# A helical minibinder against a Cytophagales GLPGLI family protein

The target is a GLPGLI family protein from Cytophagales, and the sequence used here may be one domain of it. The site is a set of strands rich in aromatic side chains, bordered by loops and short stretches of helix.

Target sequence: MRQIFTILFLLYFTVSFGQVTDKAFVDRWLRMCDEKIEVDSVRAYYIDRQYFTDTAKINDRLRTIPPSKIKSIWYSKMKTDNYVPGRGSIYVTTIQKMDTKDVEGWMKEARKLYVDKYVSYSQHILTESKDPVLVIDGQAVSATIAKSALDKIDPKEIYDISVNGFFPVPTSIFGQNAKNGLVQIWTKQKYKE

The starting binder has 63 residues in three helices: DDIEEFAEFALRNNFSTKQLKELLESKLKFIKEPDPEITEEQIKEIKEDYQKIVEEFEKKRNS

Co-folded model of the target and the binder:
Amino acid sequence: MRQIFTILFLLYFTVSFGQVTDKAFVDRWLRMCDEKIEVDSVRAYYIDRQYFTDTAKINDRLRTIPPSKIKSIWYSKMKTDNYVPGRGSIYVTTIQKMDTKDVEGWMKEARKLYVDKYVSYSQHILTESKDPVLVIDGQAVSATIAKSALDKIDPKEIYDISVNGFFPVPTSIFGQNAKNGLVQIWTKQKYKE
Amino acid sequence: DDIEEFAEFALRNNFSTKQLKELLESKLKFIKEPDPEITEEQIKEIKEDYQKIVEEFEKKRNS
Repeated sequence: MRQIFTILFLLYFTVSFGQVTDKAFVDRWLRMCDEKIEVDSVRAYYIDRQYFTDTAKINDRLRTIPPSKIKSIWYSKMKTDNYVPGRGSIYVTTIQKMDTKDVEGWMKEARKLYVDKYVSYSQHILTESKDPVLVIDGQAVSATIAKSALDKIDPKEIYDISVNGFFPVPTSIFGQNAKNGLVQIWTKQKYKE
Repeated sequence: DDIEEFAEFALRNNFSTKQLKELLESKLKFIKEPDPEITEEQIKEIKEDYQKIVEEFEKKRNS
């Protein structure tokens, strides 16, 4: 049953976004998050702090990034960008090894976001979760066990962590609880080396 | 707010102050090169916003 969910999720992700990271992949991601983004008009891509404006070079760089290595996709349109026709910029970052001290700091921030009470259920029923979505190694964790799973992870086992790394907020991809936040953890077991 | 949002982006992606300044200089160059009619006053406004981004970033980083 767990393997069936994993296989179905991988098939859904592949069909929705494709098997290769490229400009079309990123454009589809952003349009799913906010249909108002004029992705075809964006002239500036920043990929791991490297600047690109040529579509062929953007695709060449993006194609070196497996979709499973994407940490954040961020669209930004600053007011001063209005001097150039309303284009905005797209920022793509990849999973990178994070020092354990930084991991500990982000884990502390992430844990503060988990406020739901799932202690006794004979007396209290939550009508709407206020907790963020937790994703570990690309797999969403059930909301009812997310806080416990987060509390049990040893920071020394964490390769990288992201708290709210996407903009616009990806509720269409991770579900409505992503409006409360999105915590992504990548373990050294899967991402070492 | 665009300024705070961009500073937050830089923080969450582990930029150094130097890396953030370099990114903003590249962004300014991208704005200037395709539009030679951009005025000195418009460039000043952009630079002021970029300086506010760096200040907000450092405030968040030091908190």

At the outset, binder helix 1 lies against target Trp74 and Tyr91, helix 2 against target Tyr46 and Tyr51, and helix 3 against target Met78, Thr80 and Tyr83. Each mutant is compared with the template, the best design up to that point. All structures and binding outcomes here are computed, not measured.

## Helices 1 and 2 and the loops

The first mutant combines Phe15→His and Ser26→Asn. Binder Phe15 rests on target Arg49, while Ser26 grazes target Tyr46. It ranks about level with the template and is not kept. The pose shifts, with His15 still against Arg49 and Asn26 hydrogen-bonding to that residue's backbone. Binder Phe30 loses some packing, which may offset the gain.

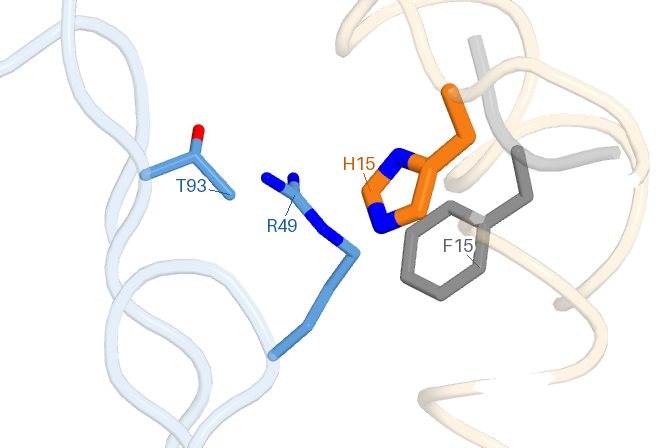
Phe15→His beside target Arg49 and Thr93, with the old side chain in gray, the new one in orange and target residues in blue. Here and below, any dashes link polar atoms that lie close in one sampled model; the text counts only contacts that most of the models share.

Glu5→Gln and Arg12→Gln remove charges from helix 1. Glu5 touches target Phe167, and Arg12 lies on target Trp106, Val163 and Asn164 and forms a salt bridge with Glu109. The ranking hardly moves, so the template stays. Gln5 meets target Trp74, while Gln12 gains hydrogen bonds to target Ser162 and Lys71 that may make up for the lost salt bridge.

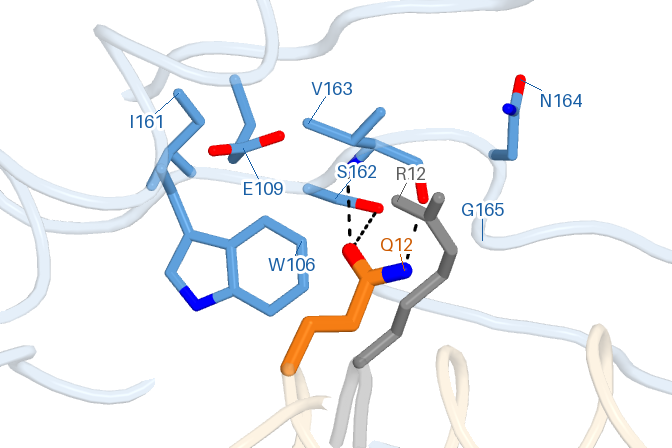
Arg12→Gln among target Trp106, Glu109, Ser162 and Val163.

Phe9→Tyr alters a ring that sits against target Trp74 and Tyr91, and Asp35→Glu lengthens a loop residue that just reaches target Tyr83. This mutant is expected to be a weaker binder. It cannot be placed reliably on the target, so no contacts explain the result. A hydroxyl may fit poorly among those rings, but neither mutation is tested alone.

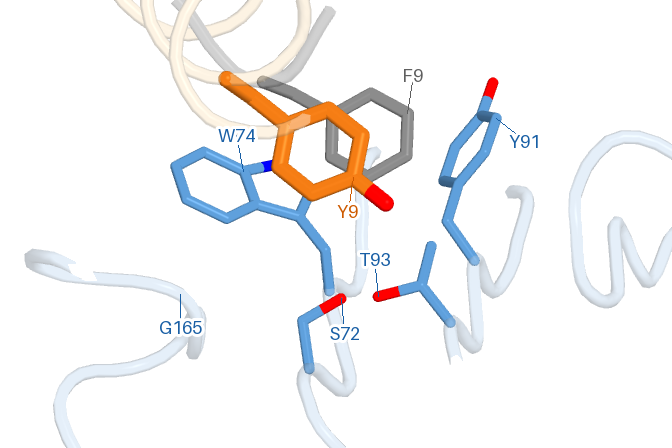
Phe9→Tyr with target Ser72, Trp74, Tyr91 and Thr93.

In helix 2, Gln19→Asp comes with Leu23→Phe. Gln19 touches target Arg49, and Leu23 sits on target Tyr46 and Tyr91. Predicted binding is about the same, and neither mutation is kept. Asp19 forms a salt bridge with Arg49, which Phe23 now also touches. Hydrogen bonds lost by binder Arg12 and Lys27 may cancel the benefit.

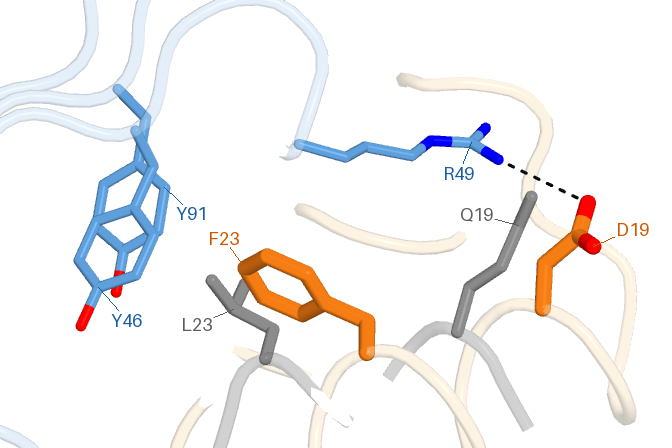
Leu23→Phe and Gln19→Asp facing target Tyr46, Arg49 and Tyr91.

Asp2→Glu and Leu11→Phe enlarge side chains in helix 1. Asp2 touches target Met78 and hydrogen-bonds to the Lys79 backbone, while Leu11 skims target Trp106. The mutant ranks alongside the template, which stays. Glu2 preserves the backbone bond and Phe11 settles against Trp106, but extra packing there seems to add little.

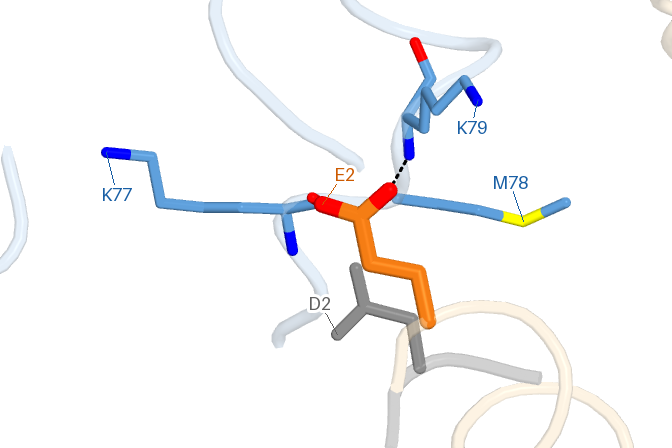
Asp2→Glu next to target Lys77, Met78 and Lys79.

## The second loop and helix 3

Asp35→Asn and Ile38→Leu both face target Tyr83, which Asp35 brushes and Ile38 rests against. This mutant ranks higher and becomes the template. Asn35 hydrogen-bonds to the Tyr83 backbone, and Leu38 keeps the packing. An amide can donate a hydrogen bond where a carboxylate cannot, which is a plausible reason, though the result belongs to the pair.

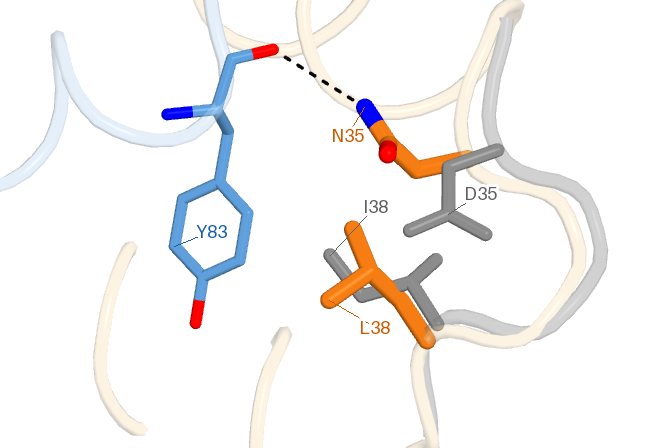
Asp35→Asn and Ile38→Leu at target Tyr83, with the old binder laid onto the new pose.

Asn35→Asp changes the residue bonded to the backbone of target Tyr83, and Gln51→Glu changes a binder residue with no lasting target contact. The pair ranks lower. Asp35 loses the bond and only skims target Arg43 and Val84, while Glu51 stays off the interface. This supports a role for the amide at 35, although the added charge at 51 could also matter.

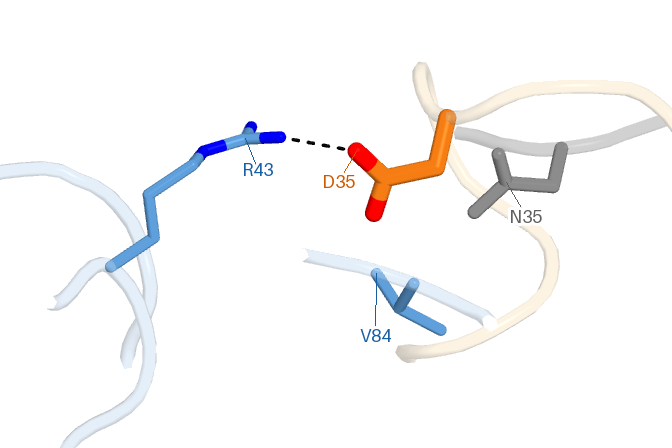
Asn35→Asp near target Arg43 and Val84, with the old binder laid onto the new pose.

Next come Pro34→Val and Asp49→Tyr. Pro34 has no steady partner on the target, and Asp49 only just reaches target Lys79. Expected to be a stronger binder, this mutant becomes the template. Val34 meets target Val84, while Tyr49 lies across target Met78, Lys79 and Thr80 and hydrogen-bonds to the Lys79 backbone. Both cover surface the old residues left largely unused, so either may contribute.

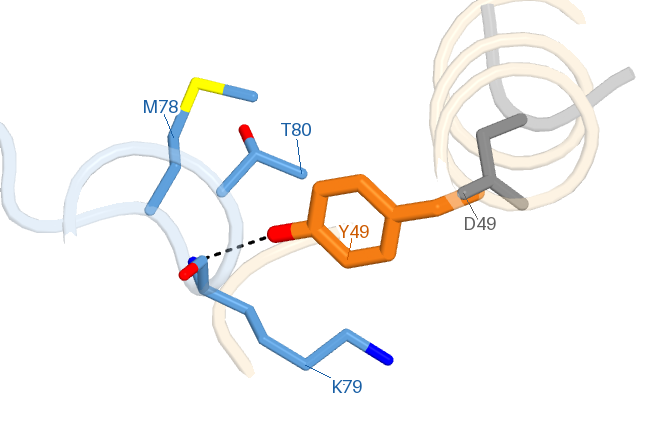
Asp49→Tyr with target Met78, Lys79 and Thr80.

## The end of helix 1 and the face of helix 2

Asn13→Ser shortens a side chain that hydrogen-bonds to target Ser72 and Thr93. The rank is essentially unchanged, and the template keeps Asn13. Ser13 gives up those bonds, but its backbone bonds to target Arg49, which may compensate.

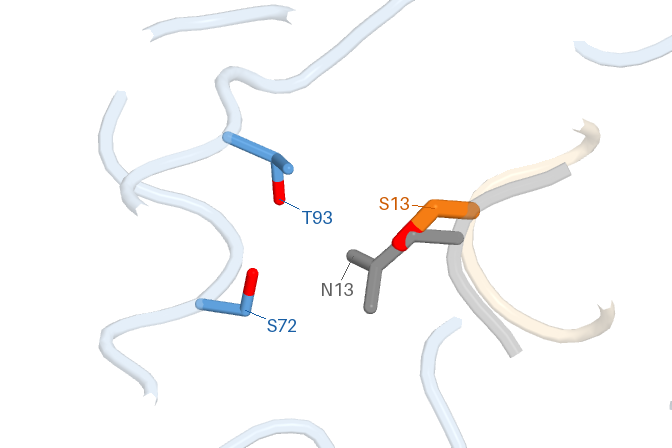
Asn13→Ser beside target Ser72 and Thr93.

Leu23→Tyr replaces a leucine nestled among target Tyr46, Tyr51 and Tyr91. The mutant ranks lower. Tyr23 touches the same rings, but binder Lys27 loses its hydrogen bond to Tyr91. The larger, more polar side chain probably disturbs its neighbor without gaining a partner of its own.

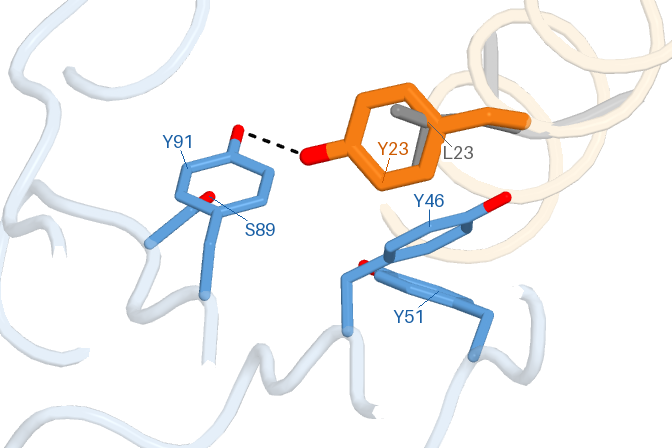
Leu23→Tyr among target Tyr46, Tyr51, Ser89 and Tyr91.

Ile31→Pro is paired with Tyr50→Gln. Ile31 lies against target Thr80 and Tyr83, while Tyr50 covers target Met78 and Thr80 and hydrogen-bonds to the latter. The result is expected to be a far weaker binder. Neither new residue holds a target contact, and binder Asn35 loses its grip on Tyr83. Lost packing and a proline's disruption of helix 2 are both likely causes, and cannot be separated here.

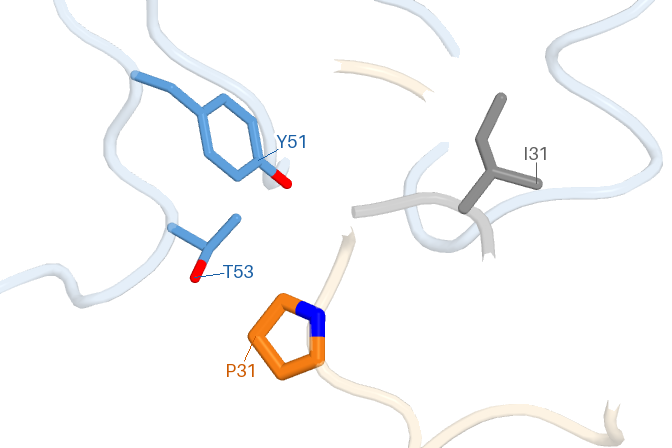
Ile31→Pro with target Tyr51 and Thr53, the old binder laid onto the new pose.

Leu11→Lys comes with Leu23→Phe. Leu11 is at the fringe of target Trp106, and Leu23 sits among the target tyrosines. Together they rank lower. Lys11 lies along Trp106, Phe23 trades target Tyr51 for Arg49, and binder Lys27 shifts its hydrogen bonding from target Ser89 and Tyr91 to Tyr46. Phe23 is tolerated with Asp19 in the starting design, so the cost may come from Lys11 or from the ring's different surroundings.

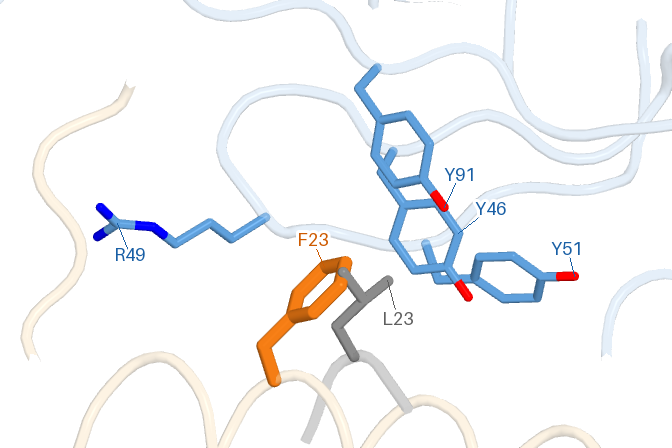
Leu23→Phe with target Tyr46, Arg49, Tyr51 and Tyr91.

Leu23→Arg and Ile31→Asn put polar side chains where the binder meets the target tyrosine cluster and target Thr80 and Tyr83, respectively. This mutant ranks far lower. With no dependable pose, its contacts cannot be read. A reasonable inference is that helix 2 needs nonpolar packing at one or both positions, since burying a charge or an unpaired amide is costly.

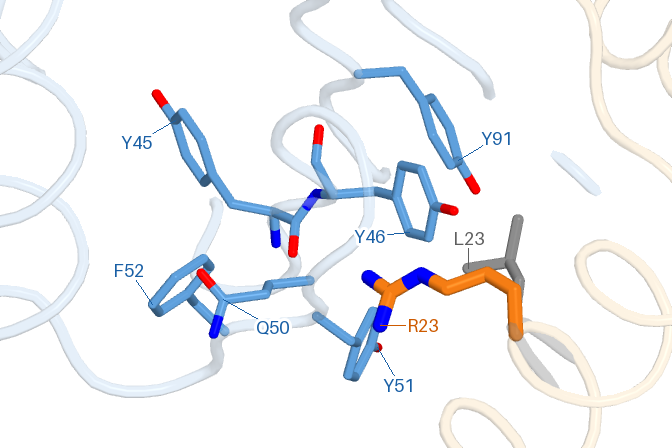
Leu23→Arg laid onto the earlier design's pose, near target Tyr46, Tyr51 and Tyr91.

Ile31→Ala trims the side chain on target Thr80 and Tyr83, while Val34→Tyr enlarges the one on target Val84. The prediction is a weaker binder. Ala31 scarcely reaches Tyr83 and Val84, and Tyr34 rests on target Pro85 instead. Bulk at 34 apparently does not replace the packing removed at 31.

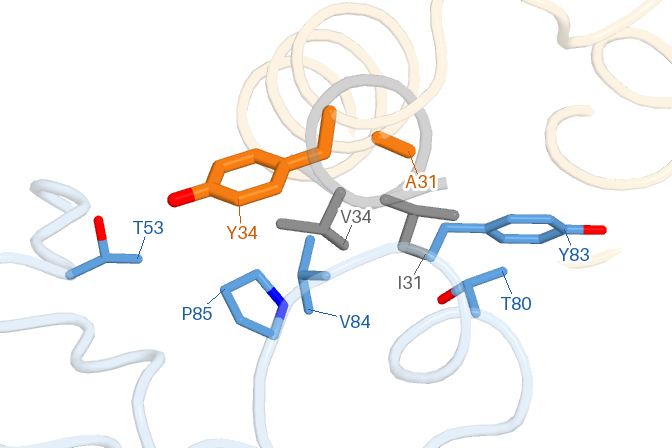
Val34→Tyr and Ile31→Ala with target Thr80, Tyr83, Val84 and Pro85.

Ile31→Ala is also tried with Asn13→Leu, which replaces the amide bonded to target Ser72 and Thr93. The mutant ranks below the template. Leu13 touches Thr93 without hydrogen bonding, and Ala31 only brushes target Val84. Every mutant that replaces Ile31 ranks lower, which suggests that it matters, though each carries a second mutation.

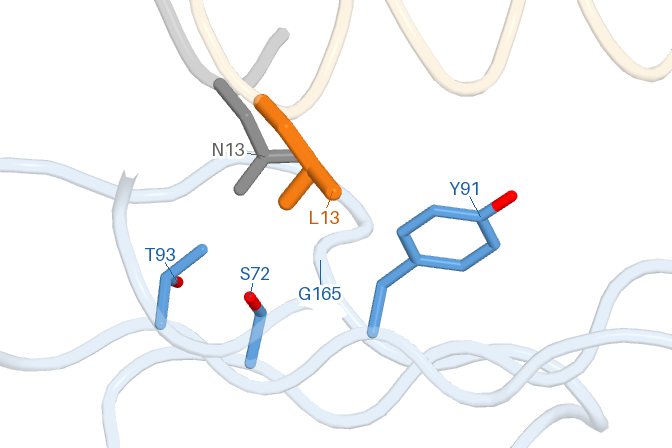
Asn13→Leu near target Ser72, Tyr91 and Thr93.

## The first loop and the N-terminus

Phe15→Gln replaces a loop residue that, in this template, leans on target Tyr46. The mutant ranks higher and is the new template. Gln15 hydrogen-bonds to target Arg49, and binder Glu22 gains a salt bridge to the same arginine. Binder Asn14 and Gln19 also gain hydrogen bonds to target Lys71 and Gln96, respectively. A flexible amide probably lets this polar network form. Polarity alone may not suffice, since His15, with Asn26 in the starting design, brings no gain.

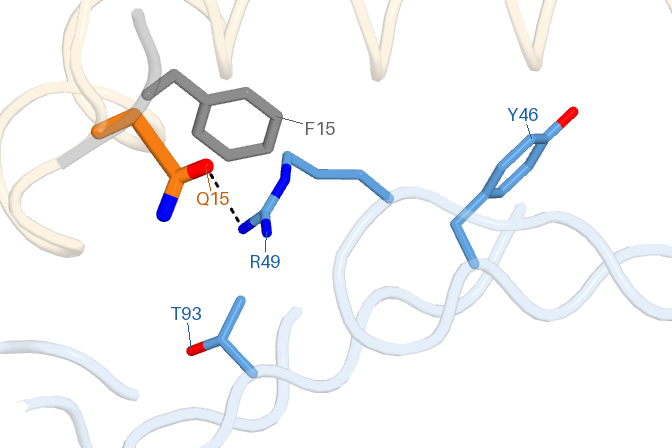
Phe15→Gln beside target Tyr46, Arg49 and Thr93.

Asp2→Asn neutralizes the residue that touches target Met78 and bonds to the Lys79 backbone. Expected binding is much the same, so Asp2 stays. Asn2 bonds to the backbone of target Lys77 instead, apparently an even exchange.

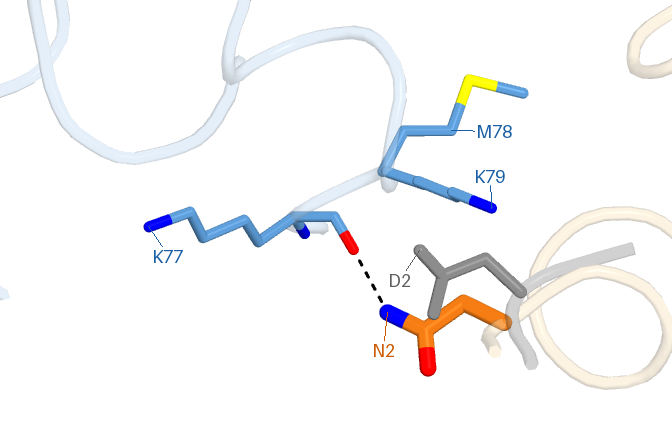
Asp2→Asn next to target Lys77, Met78 and Lys79.

## The whole interface

The best design carries Phe15→Gln, Pro34→Val, Asp35→Asn, Ile38→Leu and Asp49→Tyr. It ranks far higher than the start, and its interface is predicted with confidence.

Final sequence: DDIEEFAEFALRNNQSTKQLKELLESKLKFIKEVNPELTEEQIKEIKEYYQKIVEEFEKKRNS

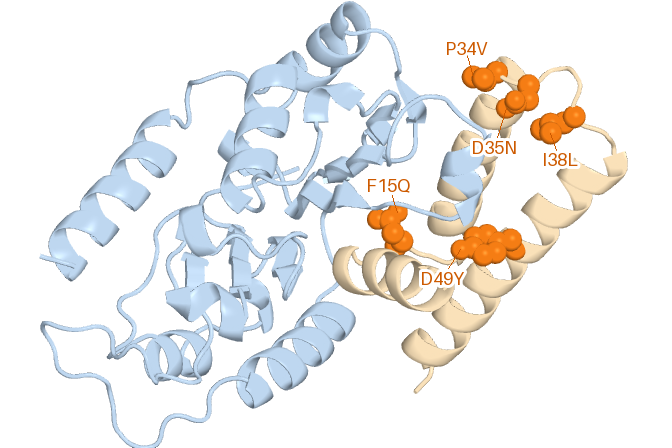
The final complex, with the target in pale blue, the binder in pale orange and the side chains that differ from the start as orange spheres.

The predictions favor a nonpolar center with polar contacts around it. Binder Phe6, Phe9, Leu23 and Phe30 cover the target's aromatic strands, although Phe6 and Phe30 are never varied. Leucine is the best supported choice at 23, beside a Lys27 that reaches target Asp81 and Tyr91.

Along the target stretch from Met78 to Val84, the favored binder has aliphatic side chains at 31, 34 and 38, tyrosines at 49 and 50, and an amide at 35 to meet the target backbone. Near target Arg49, the predictions favor glutamine at binder position 15, the only gain traced to a single mutation. Binder positions 2, 5, 12 and 13 accept the polar replacements tried with little change.

The predictions argue against tyrosine at binder position 23. On the less direct evidence of paired mutations, they also disfavor arginine at 23, tyrosine at 9, an acid at 35, and above all any small, polar or helix-breaking replacement for Ile31.